Substitutions in a minibinder against diamine N-acetyltransferase

Target, diamine N-acetyltransferase: MKLNVRIADINNWHDLVSLSVDKSQLDYIESNALSIAESKFITAWVPVGIYDENSLIGFAMYGRLEDDRIWLDRFMIDSKYQGKGYGKASLDFLVNHLKNEYNCDELYLSIFEDNKMAIKLYKDFGFEFNGELDYGGEKVMVLKSN

Starting minibinder: EDDEIEFVIPVLFIAIKQVPPRAWKIALFTLKGLRKLLEKDKEMDEEEKEEYLEILEDQEEVFERKIEKEEKKKGGKKGKKKKKR

Predicted structure:
Amino acid sequence: MKLNVRIADINNWHDLVSLSVDKSQLDYIESNALSIAESKFITAWVPVGIYDENSLIGFAMYGRLEDDRIWLDRFMIDSKYQGKGYGKASLDFLVNHLKNEYNCDELYLSIFEDNKMAIKLYKDFGFEFNGELDYGGEKVMVLKSN
Amino acid sequence: EDDEIEFVIPVLFIAIKQVPPRAWKIALFTLKGLRKLLEKDKEMDEEEKEEYLEILEDQEEVFERKIEKEEKKKGGKKGKKKKKR
């Protein structure tokens, strides 16, 4: 795998919004189109396609918000690439990418309690619940630098 | 600026076709943002601009009603206006 990210733009947005998860996952993941649209009005958000070389495999959105924290707000792998190790590899890549891009010691995300598979992935990676809730009532997890 | 509007319009209209309840406030925020951007635009044809403004206003009302109805179900407990999403 040779993972990289590319910012959502006029050239790739159609492909990004065409990425899909199974219908059963739609309740946990907002559409990529909404994330891209939101980022135009909250410019701290950086929406990206996740690529293996030139193959688009997923989508993420991240940024530094007013609380000075670096948030990983969206992360999804296209259904065609699920179950092939891309989830874990992409998370590892994103964590390193964000630490370098923002020179930060902590990364934050929020998650619904019933999203047990995603919670397991994040816990196995080293994220821990910090006791906070976000505005929408999702639980906050944090990854601290070694 | 023109690239910004022409880019955001199709993306947003795809996005609002199916919005889960957790994202209704985000959708409303984004619709209001596009309306303001469009109101400032000086290059789009005025008839086309007015058509988009009408659509945006209608969609804002749809999401406002959805959000209001959901808040009534929760019994009115609220902390307003924080948006970290």

All structures and binding outcomes described here were predicted by computation, and none was measured.

1. When Arg22His/Ile26Phe was put into the binder, predicted affinity fell sharply. In the starting design, loop residue Arg22 had hydrogen-bonded to the backbone of target Tyr28 and paired with target Glu138, while Ile26 in helix 2 lay against target Leu34 and Glu38. Histidine lacks arginine's reach and dependable charge, but the candidate could not be placed reliably, so the cause remained uncertain. The starting design stayed as the template, the best design so far.

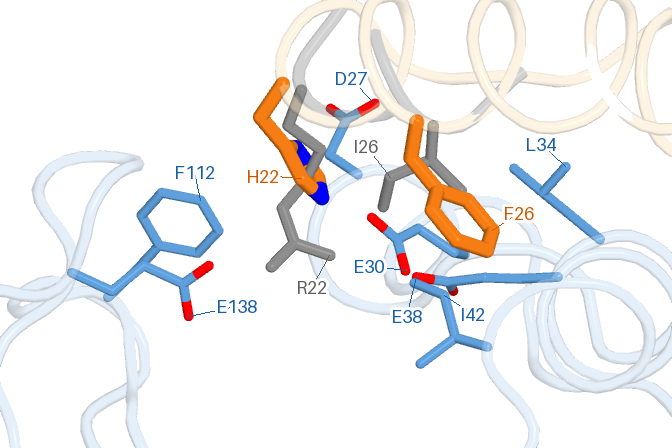
Arg22His/Ile26Phe laid onto the earlier pose near target Asp27, Leu34, Glu38 and Phe112, with old side chains gray, new ones orange and target residues blue. Here and below, any dashes link polar atoms that lie close in one sampled model; the description keeps to bonds found in a majority of the models.

2. The Thr30Leu/Leu34Ala/Lys81Pro form of the binder was predicted to grip the target more tightly, and it became the template. In helix 2, Thr30 had met target Ala37 and Phe41, and the longer, nonpolar leucine reached target Leu34 and Glu38 as well. Binder Arg22 gained hydrogen bonds to the backbone of target Leu26 and Ile29. Binder positions 34 and 81 remained marginal, making Leu30 the likeliest contributor, although it was not tested alone.

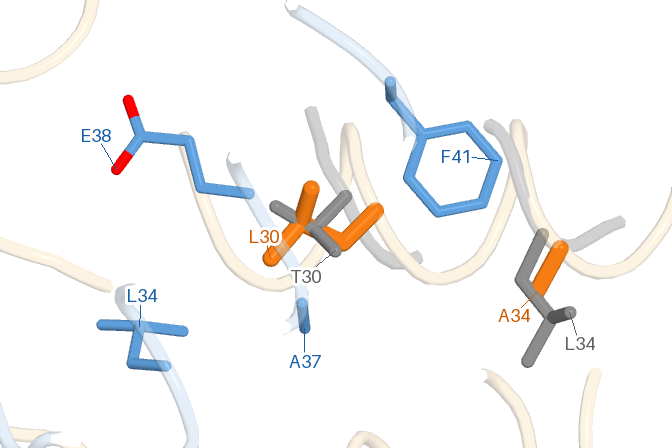
Thr30Leu and Leu34Ala beside target Leu34, Ala37, Glu38 and Phe41.

3. For the binder carrying Gly33Leu/Lys80Phe, the modelled association was strongly disfavored relative to the template. Leu33 in helix 2 made fuller contact with target Phe41, but Phe80 in the tail gave up the lysine's contact with target Glu138, and binder Arg22 lost its hold on target Leu26, Asp27 and Ile29. Those losses may have outweighed the added hydrophobic contact.

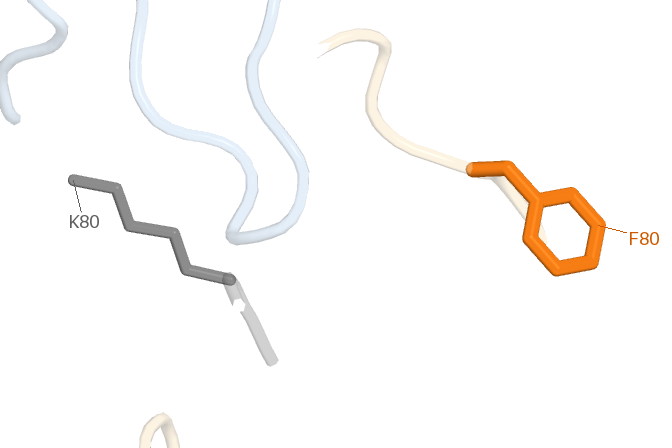
Lys80Phe, with the old binder laid onto the new pose and no target residue close enough to draw.

4. Leu12Ile/Ala23Pro was expected to weaken the complex greatly, and it yielded no dependable binding mode. Binder Leu12 in helix 1 had only grazed target Ala37, and loop residue Ala23 had been just as peripheral to target Glu30 and Leu34. Such light contacts did not explain the result, though proline could have constrained the loop next to Arg22.

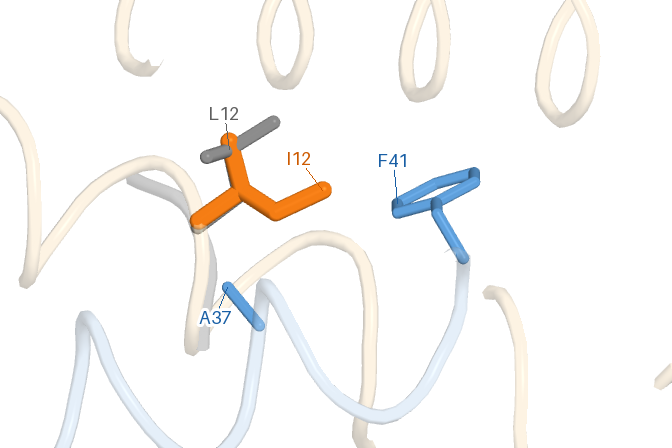
Leu12Ile near target Ala37 and Phe41.

5. With Glu4Asp/Val8Thr/Val11Leu in helix 1, predicted affinity fell. Asp4 lost the glutamate's faint contact with target Lys40, and the more polar Thr8 kept target Phe41 but also let go of Lys40. Leu11 retained the valine's partners, target Trp13, Ala33, Ile36 and Ala37, yet binder Ile14 slipped off Ala33. The larger leucine may have fitted this site less closely.

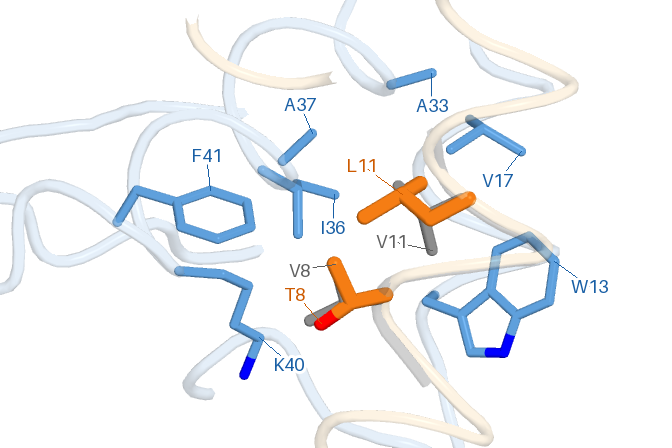
Val11Leu and Val8Thr against target Trp13, Ala33, Ile36, Ala37, Lys40 and Phe41.

6. The Phe7Arg/Val8Asn/Gly33Ile form was predicted to grip far less tightly, and its position on the target was unresolved. Binder Phe7 had covered target Asp9, Ile10, Trp13, Ile36 and Lys40, with Val8 against Lys40 and Phe41 and Gly33 at the edge of Phe41. Charged and polar groups at positions 7 and 8 probably suited this largely nonpolar patch poorly.

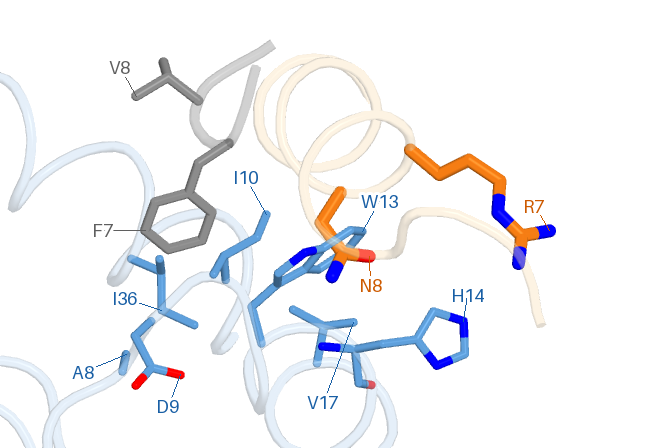
Phe7Arg and Val8Asn laid onto the earlier pose, near target Asp9, Ile10, Trp13 and Ile36.

7. For the binder carrying Phe7Met/Ala23Asn/Leu30Arg, the computed association was much less favorable, again without a trustworthy placement. The candidate exchanged the flat ring beside target Trp13 for a flexible chain and introduced a charge where Leu30 had met target Ala37 and Phe41. Either could have been costly, and the effect of Asn23 in the loop could not be separated from theirs.

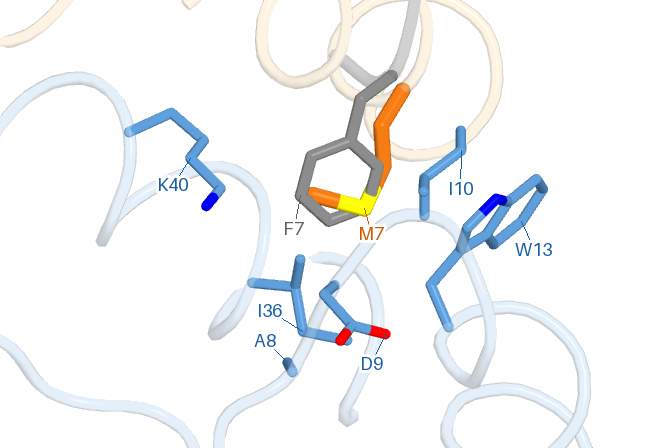
Phe7Met among target Asp9, Ile10, Trp13, Ile36 and Lys40.

8. Ile14Asn/Ala23Ser/Gly33Asn/Lys80Ser was expected to strengthen the complex, and all four substitutions were carried forward. Ser23 turned a glancing contact into a hydrogen bond with target Glu30. Asn14 kept the isoleucine's contacts with target Trp13 and Ala33, and Asn33 settled against target Phe41. Ser80 gave up contact with target Glu138 but also removed a positive charge from near target Arg74. The new hydrogen bond and reduced repulsion were plausible contributors, neither of them isolated.

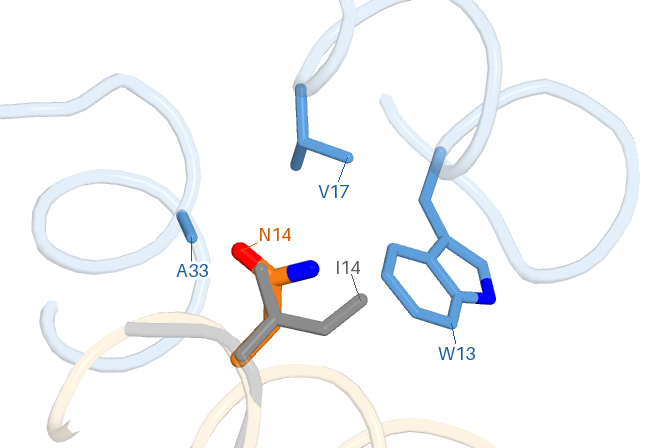
Ile14Asn beside target Trp13, Val17 and Ala33.

9. When Val11Ala/Gly79Asp was introduced, predicted affinity dropped steeply and no convincing complex formed. Gly79 in the tail had no lasting contact, whereas Val11 had sat among target Trp13, Ala33, Ile36 and Ala37. Trimming it to alanine probably left that hydrophobic site underfilled.

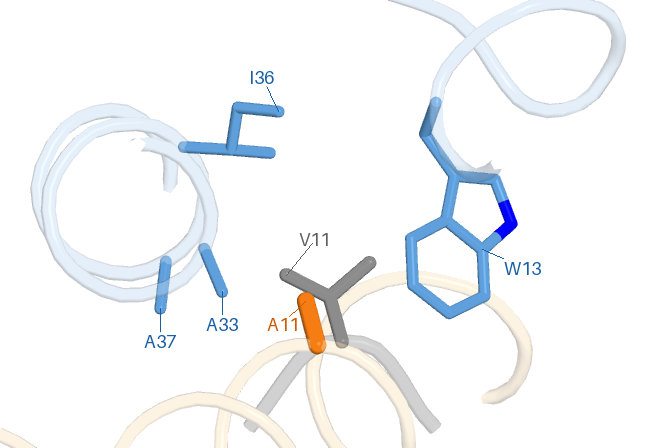
Val11Ala facing target Trp13, Ala33, Ile36 and Ala37.

10. The Ile55Thr/Lys74Gly form was predicted to grip about as tightly as the template, which was retained. Both positions lay in binder helix 3 and had no persistent contact with the target before or after, consistent with the neutral result.

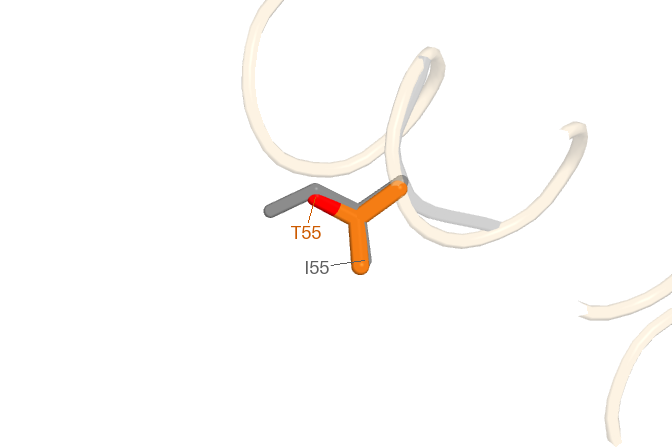
Ile55Thr, with no target residue near enough to draw.

11. For the binder carrying Pro10Ala/Ile26Leu, the modelled association was favored, and this candidate became the template. Ala10 touched target Trp13 as the proline had, while restoring a backbone hydrogen-bond donor that may have steadied helix 1. Binder Ile26 had by then been in contact only with target Glu38, and leucine added target Leu34. Better helix geometry, better packing or both could have accounted for the gain.

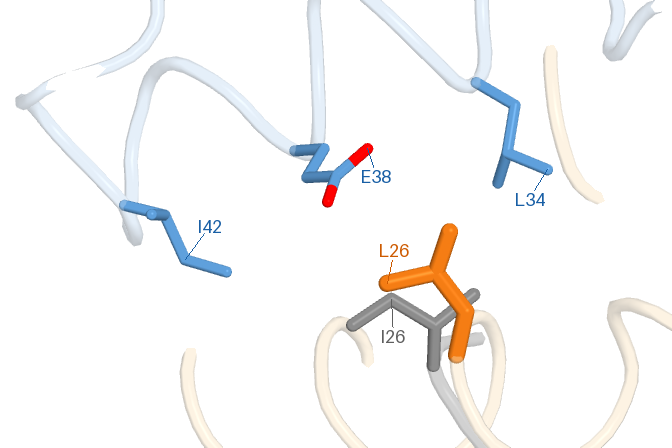
Ile26Leu beside target Leu34, Glu38 and Ile42.

12. Phe7Leu/Arg22Tyr/Leu30Trp/Arg85Leu was expected to weaken the complex severely, and no reliable arrangement emerged. The candidate removed the ring next to target Trp13, the arginine that bonded to the backbone of target Leu26 and Ile29, and the terminal arginine that touched target Leu65. It also placed a bulky indole where leucine had fitted against target Ala37, Glu38 and Phe41. With so much changed, no single cause could be assigned.

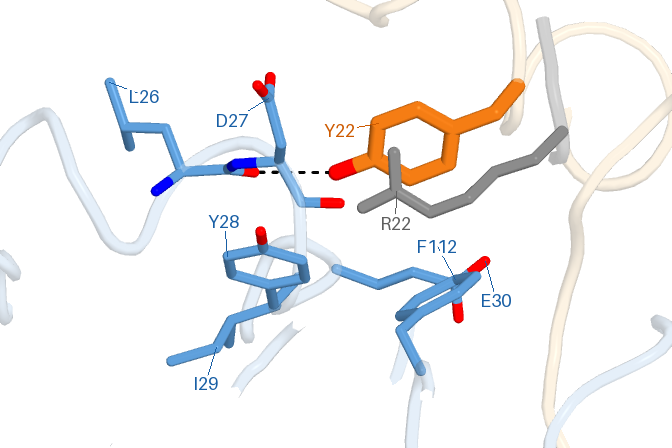
Arg22Tyr beside target Leu26, Asp27, Tyr28, Ile29, Glu30 and Phe112.

13. Putting Leu30Ala/Lys82Glu/Lys84Thr/Arg85Gln into the binder lowered predicted affinity. Ala30 lost target Ala37 and Glu38 and scarcely reached Phe41. The binder shifted, bringing its Phe29 and Ala34 onto Phe41 while its Asn14 left target Ala33. Of the replaced tail residues, only Arg85 had made steady contact, with target Leu65, and that was lost. The missing bulk at position 30 seemed the likeliest cause, though the tail's charge changed too.

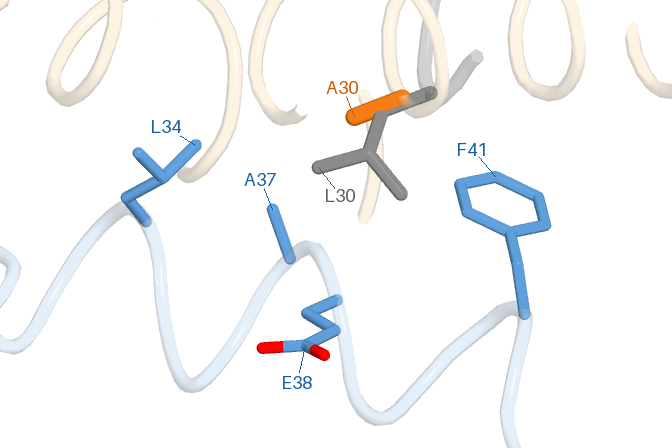
Leu30Ala opposite target Leu34, Ala37, Glu38 and Phe41.

14. The Phe7Tyr/Val11Tyr form was predicted to hold the target much more loosely. Tyr7 kept target Ile10 but lost Asp9, Trp13 and Lys40, while Tyr11 left target Ala33 and extended to Lys40. The binder moved, and a new salt bridge from its Asp3 to target Lys40 did not compensate. A ring at position 11 may have been too large for the valine's site, displacing its neighbor.

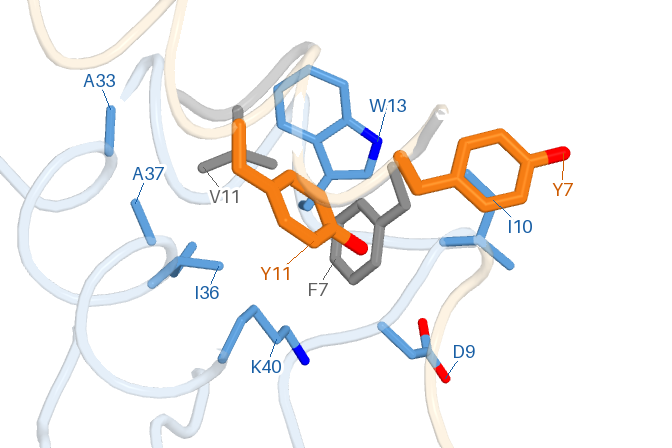
Val11Tyr and Phe7Tyr among target Ile10, Trp13, Ala33, Ile36, Ala37 and Lys40.

15. For the binder carrying Leu26Tyr/Phe29Glu, the computed association was heavily disfavored. Tyr26 preserved the contacts with target Leu34 and Glu38 and even hydrogen-bonded to the latter. Glu29, however, abandoned the phenylalanine's contact with target Ile42, and binder Asn14 lost target Ala33. The added hydrogen bond apparently could not offset the lost hydrophobic cover.

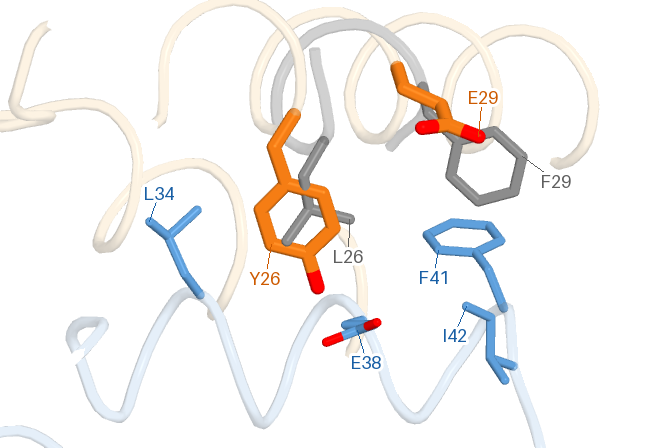
Leu26Tyr and Phe29Glu near target Leu34, Glu38, Phe41 and Ile42.

16. Glu4Tyr/Arg22Leu/Lys84Arg was expected to weaken the complex greatly. Tyr4 traded a salt bridge with target Lys40 for packing against that residue and a hydrogen bond to its backbone, and Arg84 found new contacts with target Asp73 and Arg74. Leu22, whose side chain cannot donate hydrogen bonds, lost the arginine's whole attachment to target Leu26, Asp27 and Ile29. That loss probably mattered, as in the other candidates lacking Arg22.

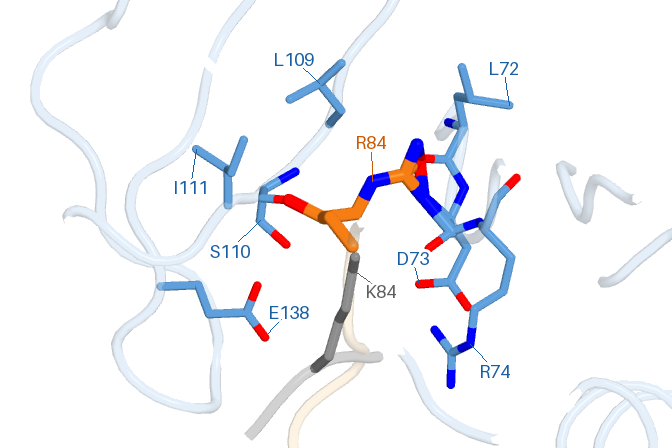
Lys84Arg near target Asp73, Arg74 and Glu138, with the old binder laid onto the new pose.

17. When Phe7Ile/Val8Ile/Asn14Gln/Lys82His was put into the binder, predicted affinity declined. Ile7 held only target Ile10, releasing Asp9, Trp13 and Lys40, and Gln14 also lost target Trp13. Ile8 kept the valine's contacts with target Lys40 and Phe41, and His82 newly reached target Ile42. Reduced coverage of Trp13 offered the simplest explanation.

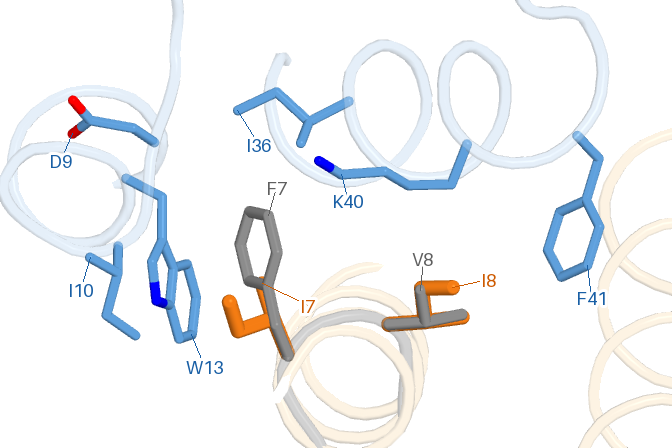
Phe7Ile and Val8Ile beside target Ile10, Trp13, Ile36, Lys40 and Phe41.

18. The Glu4Asp/Val11Thr/Ala34Tyr/Lys84Leu form was predicted to grip far less tightly. The shorter Asp4 lost the salt bridge to target Lys40, and Thr11, valine's polar counterpart, lost target Trp13 and Ala33. Binder Val8, Asn14 and Arg22 also shed contacts. Tyr34 engaged target Ala37 and Phe41, and Leu84 met target Ile42, but these gains seemingly counted for less than the loosening of helix 1.

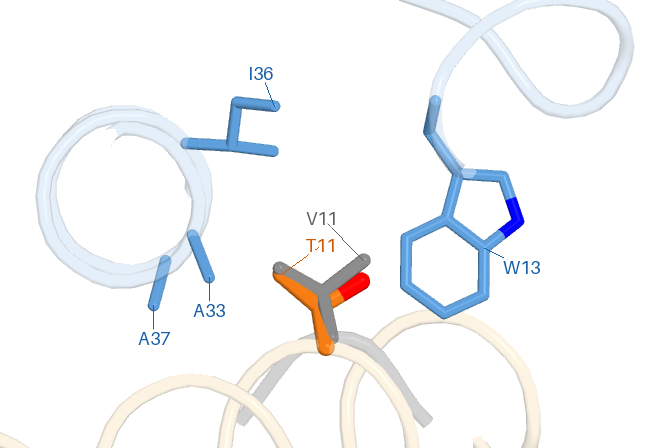
Val11Thr facing target Trp13, Ala33, Ile36 and Ala37.

19. For the binder carrying Val8Ile/Arg85Leu, the modelled association was favored over the template, and both substitutions were kept. Ile8 presented a larger nonpolar surface to the same partners, target Lys40 and Phe41, and binder Ala34 closed onto Phe41, although Arg22 lost its bond to target Leu26. Leu85 left target Leu65 and only brushed Ile42. Fuller packing around Phe41 may explain the gain. Each substitution had appeared in a poorer candidate, there accompanied by the loss of Phe7 among other changes.

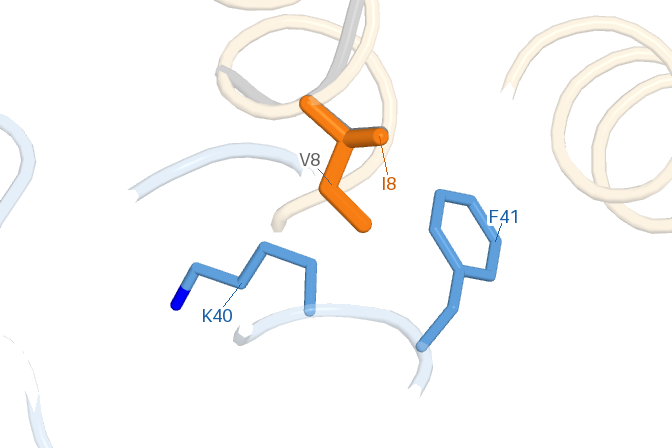
Val8Ile against target Lys40 and Phe41.

Candidate 19 was the best overall and was predicted to bind far better than the starting design, with a confidently modelled interface. It carried Val8Ile/Pro10Ala/Ile14Asn/Ala23Ser/Ile26Leu/Thr30Leu/Gly33Asn/Leu34Ala/Lys80Ser/Lys81Pro/Arg85Leu.

Final sequence: EDDEIEFIIAVLFNAIKQVPPRSWKLALFLLKNARKLLEKDKEMDEEEKEEYLEILEDQEEVFERKIEKEEKKKGGKKGSPKKKL

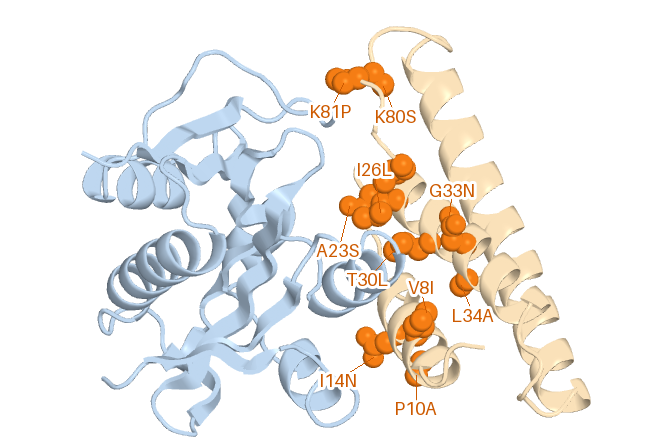
The final complex, with the target pale blue, the binder pale orange and side chains that differ from the start shown as orange spheres.

The predictions favored close, mostly nonpolar packing on the target's helical surface from Trp13 to Phe41. In binder helix 1, this meant phenylalanine at position 7 over target Ile10 and Trp13, valine at 11 among target Trp13, Ala33, Ile36 and Ala37, and an aliphatic residue, finally isoleucine, at 8 against target Lys40 and Phe41. In helix 2, it meant leucines at 26 and 30 along target Leu34, Ala37, Glu38 and Phe41, with Phe29 on target Ile42. Binder Asn33, Ala34 and Leu37 completed the cover of Phe41.

Polar contacts were favored at the margins. In the final model, binder Glu4 paired with target Lys40 and binder Ser23 hydrogen-bonded to target Glu30. Binder Arg22 bonded to the backbone of target Asp27, paired with Glu30 and rested on Phe112. The tail's contacts varied from model to model and offered little guidance.

The changes to avoid, on these predictions, were replacement of Phe7, Val11 or Arg22, a smaller, charged or much bulkier residue in place of Leu30, polar groups at 8, a charge at 29, and aromatic rings at 26. Because substitutions were always tested in groups, these preferences were inferences, strongest where the same position recurred across candidates.